Side-chain changes in a minibinder against a DUF982 protein

The target was a DUF982 domain-containing protein from the Rhizobium/Agrobacterium group.

Target sequence: MLVHRWKNPLVLGDSRIRIVVGSPEEAINWLIHEPDQSTAKWRRAWKACRAVIEGRLNAEDARSAVQPPPHAKSLLNLLQHRS

Starting binder: SDEELQKIAGEAMRAVKDRLAEALEKFKKYNVEVEVVVVNRGGILTVDVKIIPKDPKKKDKELQLTVPNSELETKLEAKLEAFLKKIEEAVKKQ

Backbone model:
């Protein structure tokens, strides 16, 4: 039984193929299969979801670690022309 | 167990994503955009596909695959391949 369900599910994957996960448990099951598990982003997301499951972190706080922050520098060319 | 079912569902979602990515590369030669959503909720894996013709005179087409979690290990591969064939036939008509 999943006990840490997010209020709003996260959308992972890429722009063509979106993967919807509704909890840290579901996110972990996606993260374990990522081809590149060496990035700081992966490690942060993994640790946050583990912390929720182990009762050390609020589920909504972990959500931010799994979903990257809103774009700050999403595309180099697009970012440079917004003026 | 819930843990084993979650592992199976995660493996299934990854397999679906990888297989669809491969198929979408083959579909680039057709005049469409293809959007996919994969979710596992309520014990059911759902794959929603939206085929968006680049020709503005043609209408979007939506296709859906559902597989209960209890069937993922035994039936997903066959159902996914049949689903991909339906998608390919639909994109060829655009």
């Amino acid at each position: 039984m999943l006990v840490h369900r997010w209020k709003n599910p996260l959308v992972l994957g890429d722009s063509r193929i979106r993967i919807v996960v509704g909890s840290p448990e579901e996110a972990i099951n996606w993260l374990i299969h990522e081809p590149d598990q060496s990035t700081a982003k992966w490690r942060r997301a993994w640790k946050a979801c583990r912390a929720v499951i182990e009762g050390r972190l609020n589920a909504e706080d972990a959500r931010s670690a799994v979903q990257p922050p809103p774009h700050a520098k999403s595309l180099l060319n697009l970012l440079q022309h917004r003026s | 167990s819930d843990e084993e079912l979650q592992k199976i569902a995660g493996e299934a979602m990854r397999a679906v994503k990888d297989r669809l990515a491969e198929a979408l590369e083959k579909f680039k030669k057709y005049n469409v955009e293809v959007e996919v959503v994969v979710v596992n909720r309520g014990g059911i894996l759902t794959v929603d596909v939206k085929i968006i013709p680049k020709d503005p005179k043609k209408k979007d087409k939506e296709l859906q695959l559902t597989v209960p979690n209890s069937e993922l290990e035994t039936k997903l591969e066959a159902k996914l391949e049949a689903f991909l064939k339906k998608i390919e036939e639909a994109v060829k008509k655009q």

All structures and effects on binding described here were computed, and none was tested by experiment.

Trial 1. Gln6→Met and Glu11→Met, in the binder's first helix, were predicted to improve binding. Position 6 traded a backbone hydrogen bond to target Asn29 for packing against target Met1, Glu25 and Glu26, while position 11 largely withdrew from target His33. Flexible methionine may have fitted the surface better at position 6, though neither change was tested alone. This design became the incumbent, the basis for further changes.

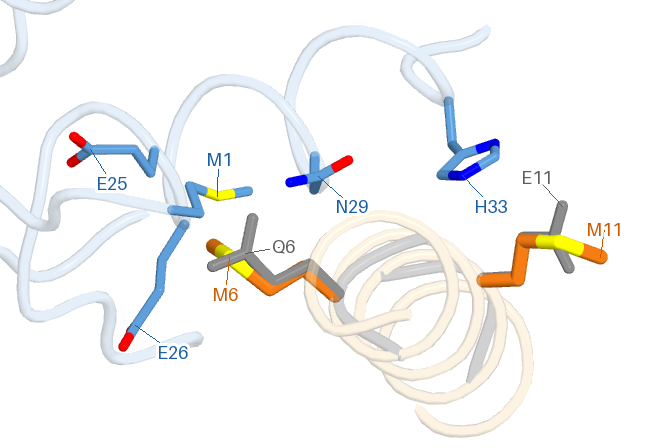
Gln6→Met and Glu11→Met near target Met1, Glu25, Glu26, Asn29 and His33, with the old binder laid onto the new pose (old side chains gray, new orange, target residues blue). These views use one predicted model apiece and draw its polar contacts as dashes; the discussion ignores those that don't recur across predictions.

Trial 2. With Lys7→Met and Ala21→Val in the same helix, the design was far less likely to bind, by the model. Binder Met7 only grazed the target. Val21 packed against target Ile17, which alanine had merely brushed, but binder Lys17 lost its salt bridge to target Asp14. Extra bulk one turn from that lysine may have disturbed the fit.

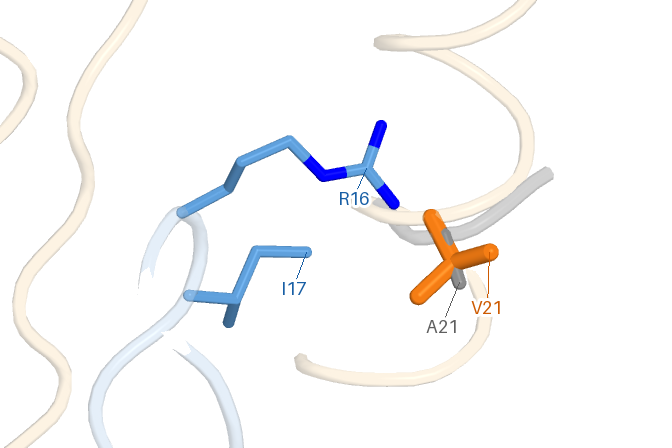
Ala21→Val beside target Arg16 and Ile17.

Trial 3. The helix changes Ala21→Met and Lys28→Leu were predicted to impair binding. Binder Met21 lay against target Arg16 and Ile17, and Leu28 removed a positive charge from beside that arginine. Added packing and reduced repulsion would ordinarily help, so the contacts did not explain the result.

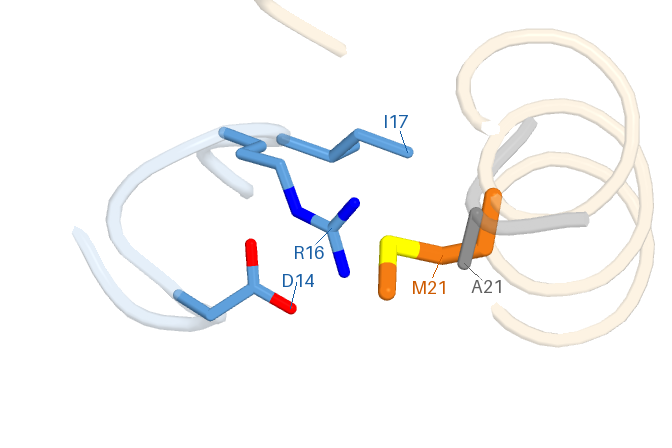
Ala21→Met with target Asp14, Arg16 and Ile17.

Trial 4. Ala21→His and Leu24→Phe in the helix, with Arg41→Leu in the first strand, made binding less likely, by the model. Binder His21 gained a hydrogen bond to target Arg16, Phe24 kept leucine's contacts with target Arg16 and Ile17, and Leu41 had no lasting partner. Larger side chains at positions 21 and 24 may have crowded this patch.

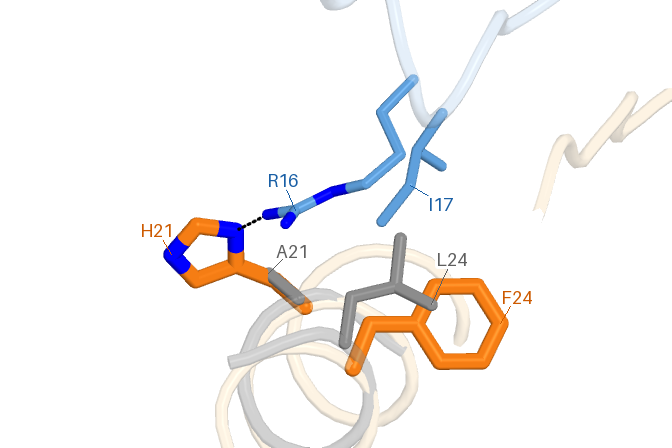
Leu24→Phe and Ala21→His beside target Arg16 and Ile17.

Trial 5. Glu3→Asp and Arg14→Asn in the helix, plus Glu62→Tyr in the third strand, were predicted to impair binding greatly. The shorter Asp3 lost contact with target Met1, and binder position 62 stayed off the interface. Asn14 still met target Trp30 and His33 but, being neutral, lost the salt bridge to target Glu34. Binder Lys17's bridge to target Asp14 also vanished, so weaker charge pairing was a plausible cause.

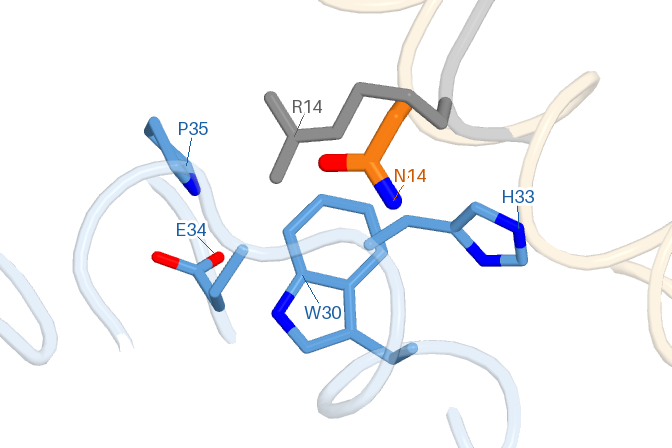
Arg14→Asn among target Trp30, His33, Glu34 and Pro35.

Trial 6. By the model, the helix changes Asp2→Leu, Leu20→Tyr and Glu25→Lys left the design much less likely to bind. Binder Asp2 and Leu20 had made only glancing contacts, whereas binder Glu25 had formed a salt bridge with target Arg16. The variant could not be placed reliably, leaving the cause unresolved.

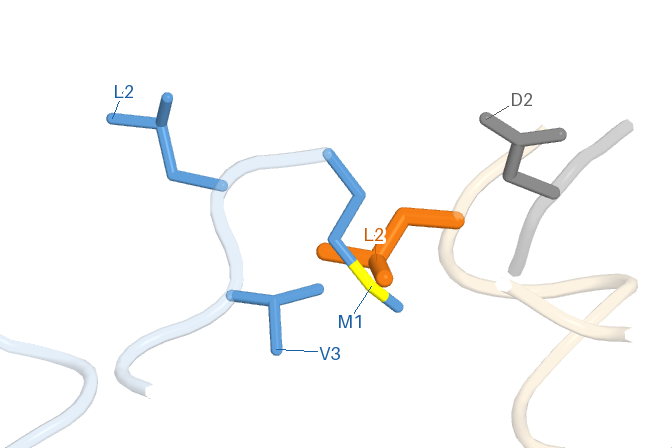
Asp2→Leu near target Met1, Leu2 and Val3, with the variant laid onto the earlier design's pose.

Trial 7. Met6→Tyr and Lys17→Glu in the helix, with Glu35→Asp in the first strand, were predicted to impair binding severely. Binder Tyr6 packed against target Val3 and Glu25 and regained the backbone hydrogen bond to target Asn29, while Asp35 stayed peripheral. Glu17 lost contact with target Asp14 and Ile17, and binder Met13 came away from target Trp30. Placing an acid near target Asp14 probably contributed through repulsion.

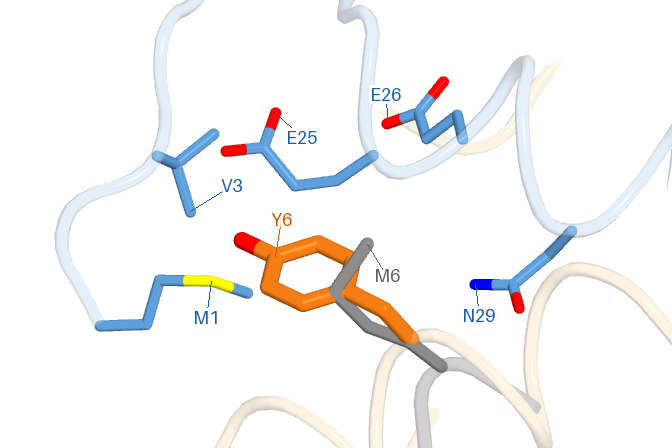
Met6→Tyr with target Met1, Val3, Glu25, Glu26 and Asn29.

Trial 8. Asp2→Glu, Met11→Lys and Leu20→Gln, all in the helix, made the design more likely to bind, by the model. Binder Glu2 remained marginal, but Lys11 settled against target His33 and Gln20 against target Ile17, where their predecessors had made little contact. Polar side chains can pack through their methylene groups, which may have helped here. All three changes entered the incumbent.

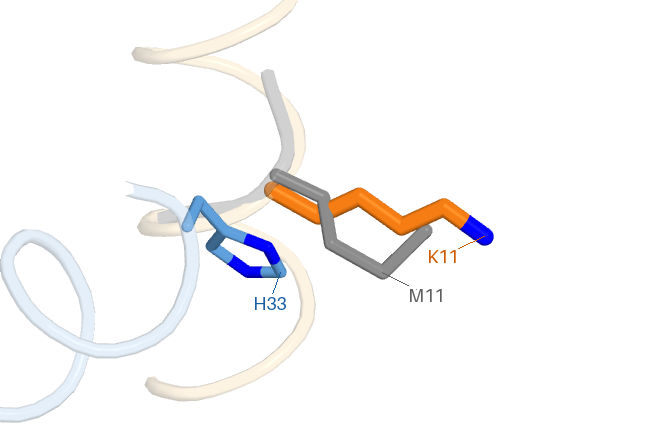
Met11→Lys beside target His33.

Trial 9. The helix pair Lys11→Glu and Glu25→Asp was predicted to impair binding sharply. These binder positions had engaged target His33 and Arg16, respectively, and no dependable arrangement emerged after the changes. The starting design had also carried Glu11, so that residue alone was an unconvincing explanation.

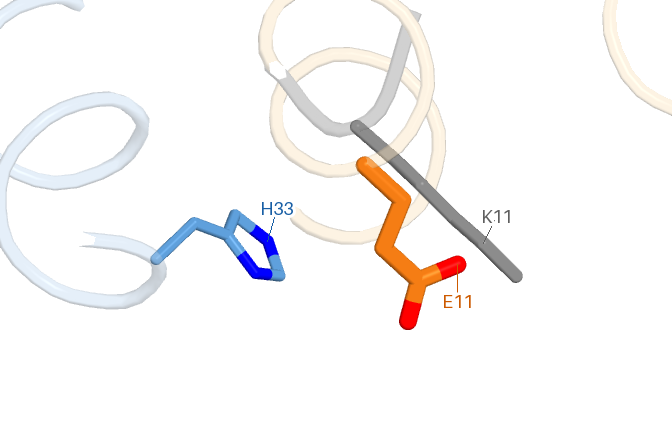
Lys11→Glu beside target His33.

Trial 10. With Lys11→Pro and Leu24→Lys in the helix and Glu35→Ala in the first strand, binding was far less likely, by the model. The variant's placement was uncertain. Proline, which lacks a backbone amide hydrogen, may have disrupted the helix beside target His33, while binder Lys24 put a positive charge where leucine had rested against target Arg16 and Ile17.

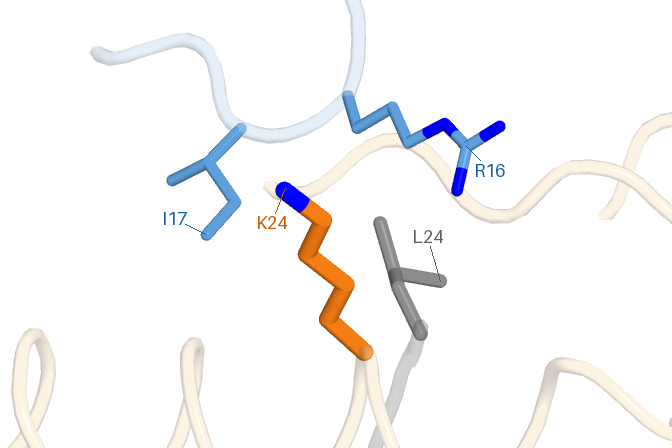
Leu24→Lys near target Arg16 and Ile17.

Trial 11. Leu24→Phe in the helix and Val36→Leu in the first strand were predicted to impair binding greatly. Both binder positions kept their packing partners, and position 36 retained its backbone hydrogen bonds with target Arg16 and Arg18. The contacts offered no explanation, although two enlarged side chains may have competed for room around target Ile17.

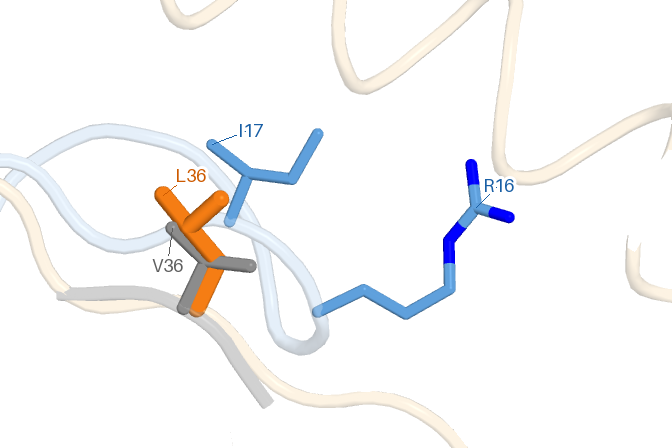
Val36→Leu beside target Arg16 and Ile17.

Trial 12. Met6→Arg, Lys17→Phe and Glu25→Arg, along the helix, left predicted binding about the same. Binder positions 3 and 6 lost packing, and the salt bridges to target Asp14 and Arg16 disappeared. The ring of binder Phe17, however, lay against target Gly13, Asp14, Ile17, Ile19 and Trp30, perhaps offsetting those losses by covering a largely hydrophobic patch. The incumbent was retained.

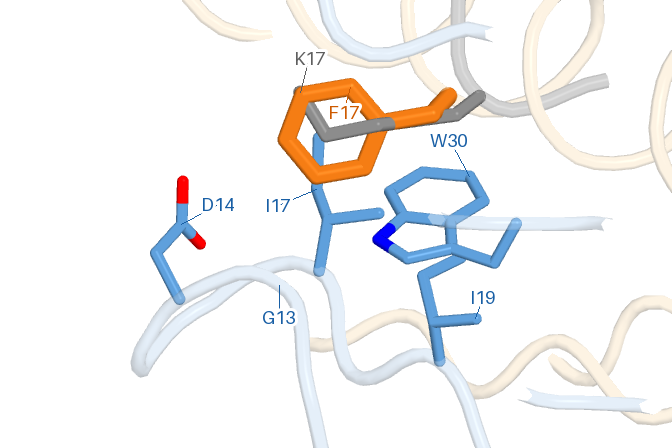
Lys17→Phe among target Gly13, Asp14, Ile17, Ile19 and Trp30.

Trial 13. Lys7→Ala and Ala15→Thr in the helix, with Val39→Gln in the first strand, were predicted to improve binding. Binder Ala7 still only skimmed target Asn29, Thr15 made no lasting contact, and Gln39 rested on target Val20 as valine had. These similar contacts did not account for the gain. The variant became the incumbent.

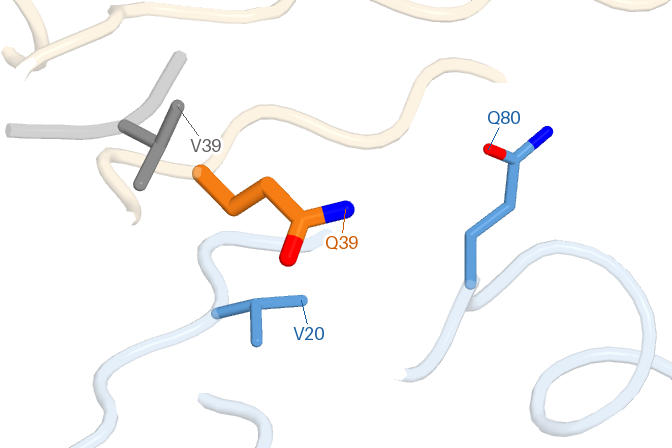
Val39→Gln near target Val20 and Gln80.

Trial 14. Met13→Ile in the helix, with Val34→Asp and Gln39→Arg in the first strand, made binding much less likely, by the model. Binder Ile13 reached target Ile19 as well as Trp30, binder Arg14 gained packing against target Glu34, and Arg39 stayed on target Val20. Binder Asp34 scarcely met the target. The cost may instead have lain within the binder, since aspartate generally suits strands poorly.

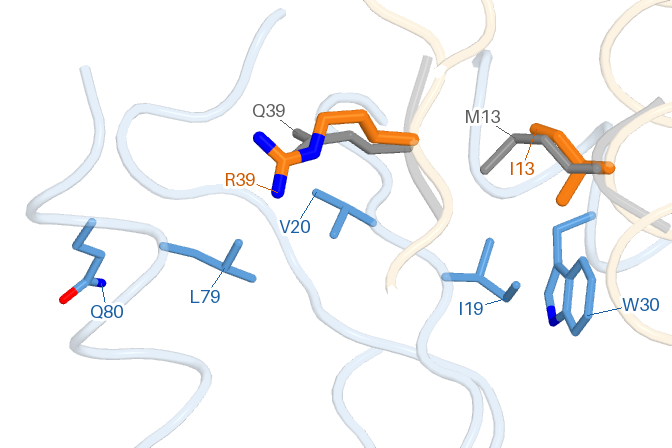
Met13→Ile and Gln39→Arg with target Ile19, Val20, Trp30, Leu79 and Gln80.

Trial 15. Glu2→Val and Ala7→Ile in the helix, plus Val34→Met in the first strand, were predicted to impair binding severely. Binder positions 2 and 34 lost faint contacts with target Met1 and Arg16, and Ile7 brushed target His33 instead of Asn29. Such small shifts explained little, though β-branched valine and isoleucine may have weakened the helix.

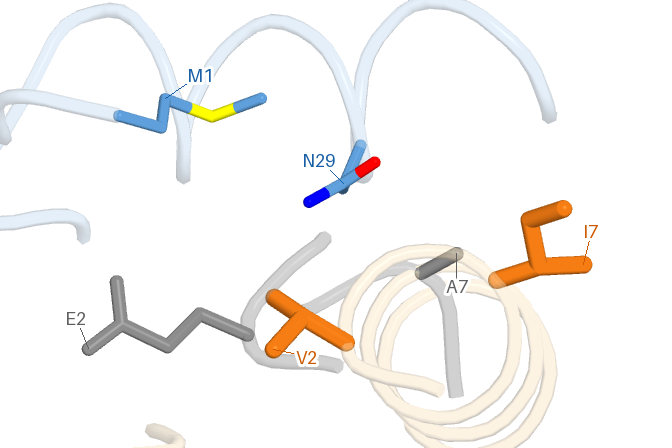
Ala7→Ile and Glu2→Val with target Met1 and Asn29.

Trial 16. After Arg14→Glu and Leu24→Arg in the helix and Glu35→Ala in the first strand, the design was far less likely to bind, by the model. No reliable complex emerged. Binder Arg14 had lain against target Trp30 and His33, and Leu24 against target Arg16 and Ile17. Their replacements may have been repelled by target Glu34 and Arg16, respectively.

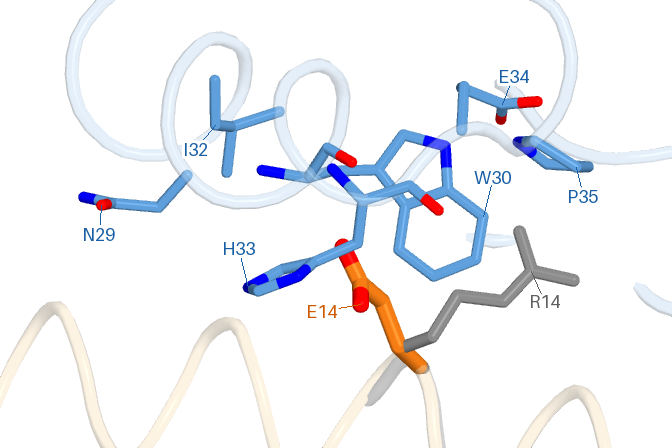
Arg14→Glu near target Trp30, His33 and Glu34, with the variant laid onto the earlier design's pose.

The best design came from trial 13 and was, by the model, far more likely to bind than the start. It carried Asp2→Glu, Gln6→Met, Lys7→Ala, Glu11→Lys, Ala15→Thr, Leu20→Gln and Val39→Gln.

Final binder: SEEELMAIAGKAMRTVKDRQAEALEKFKKYNVEVEVVVQNRGGILTVDVKIIPKDPKKKDKELQLTVPNSELETKLEAKLEAFLKKIEEAVKKQ

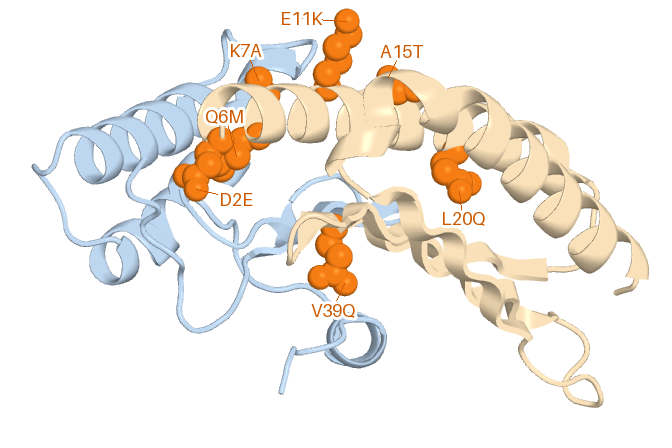
The final complex, with the target pale blue, the binder pale orange and side chains that differ from the start as orange spheres.

The predictions favored a binder that met this target with both a strand and a helix. In the strand, Val36 and Val38 paired with the backbone of target Arg16, Arg18 and Val20, and their compact side chains covered target Ile17 and Ile19. In the helix, long, flexible side chains did much of the packing: Met6 against target Met1, Glu25 and Glu26, and Lys11, Met13 and Arg14 around target Trp30 and His33. Binder Lys17 both covered the target's hydrophobic patch and paired with target Asp14, while binder Glu25 paired with target Arg16. Those salt bridges were dispensable in a variant that included Phe17.

The predictions also favored keeping binder Ala21 small, Leu24 aliphatic and Val34 unchanged. They disfavored designs with acids at binder position 14 or 17, positive charge at 24, proline at 11, or added bulk at 21, 24 or 36, even when contacts were kept or gained. Because every trial combined changes, these preferences for individual positions remained inferences.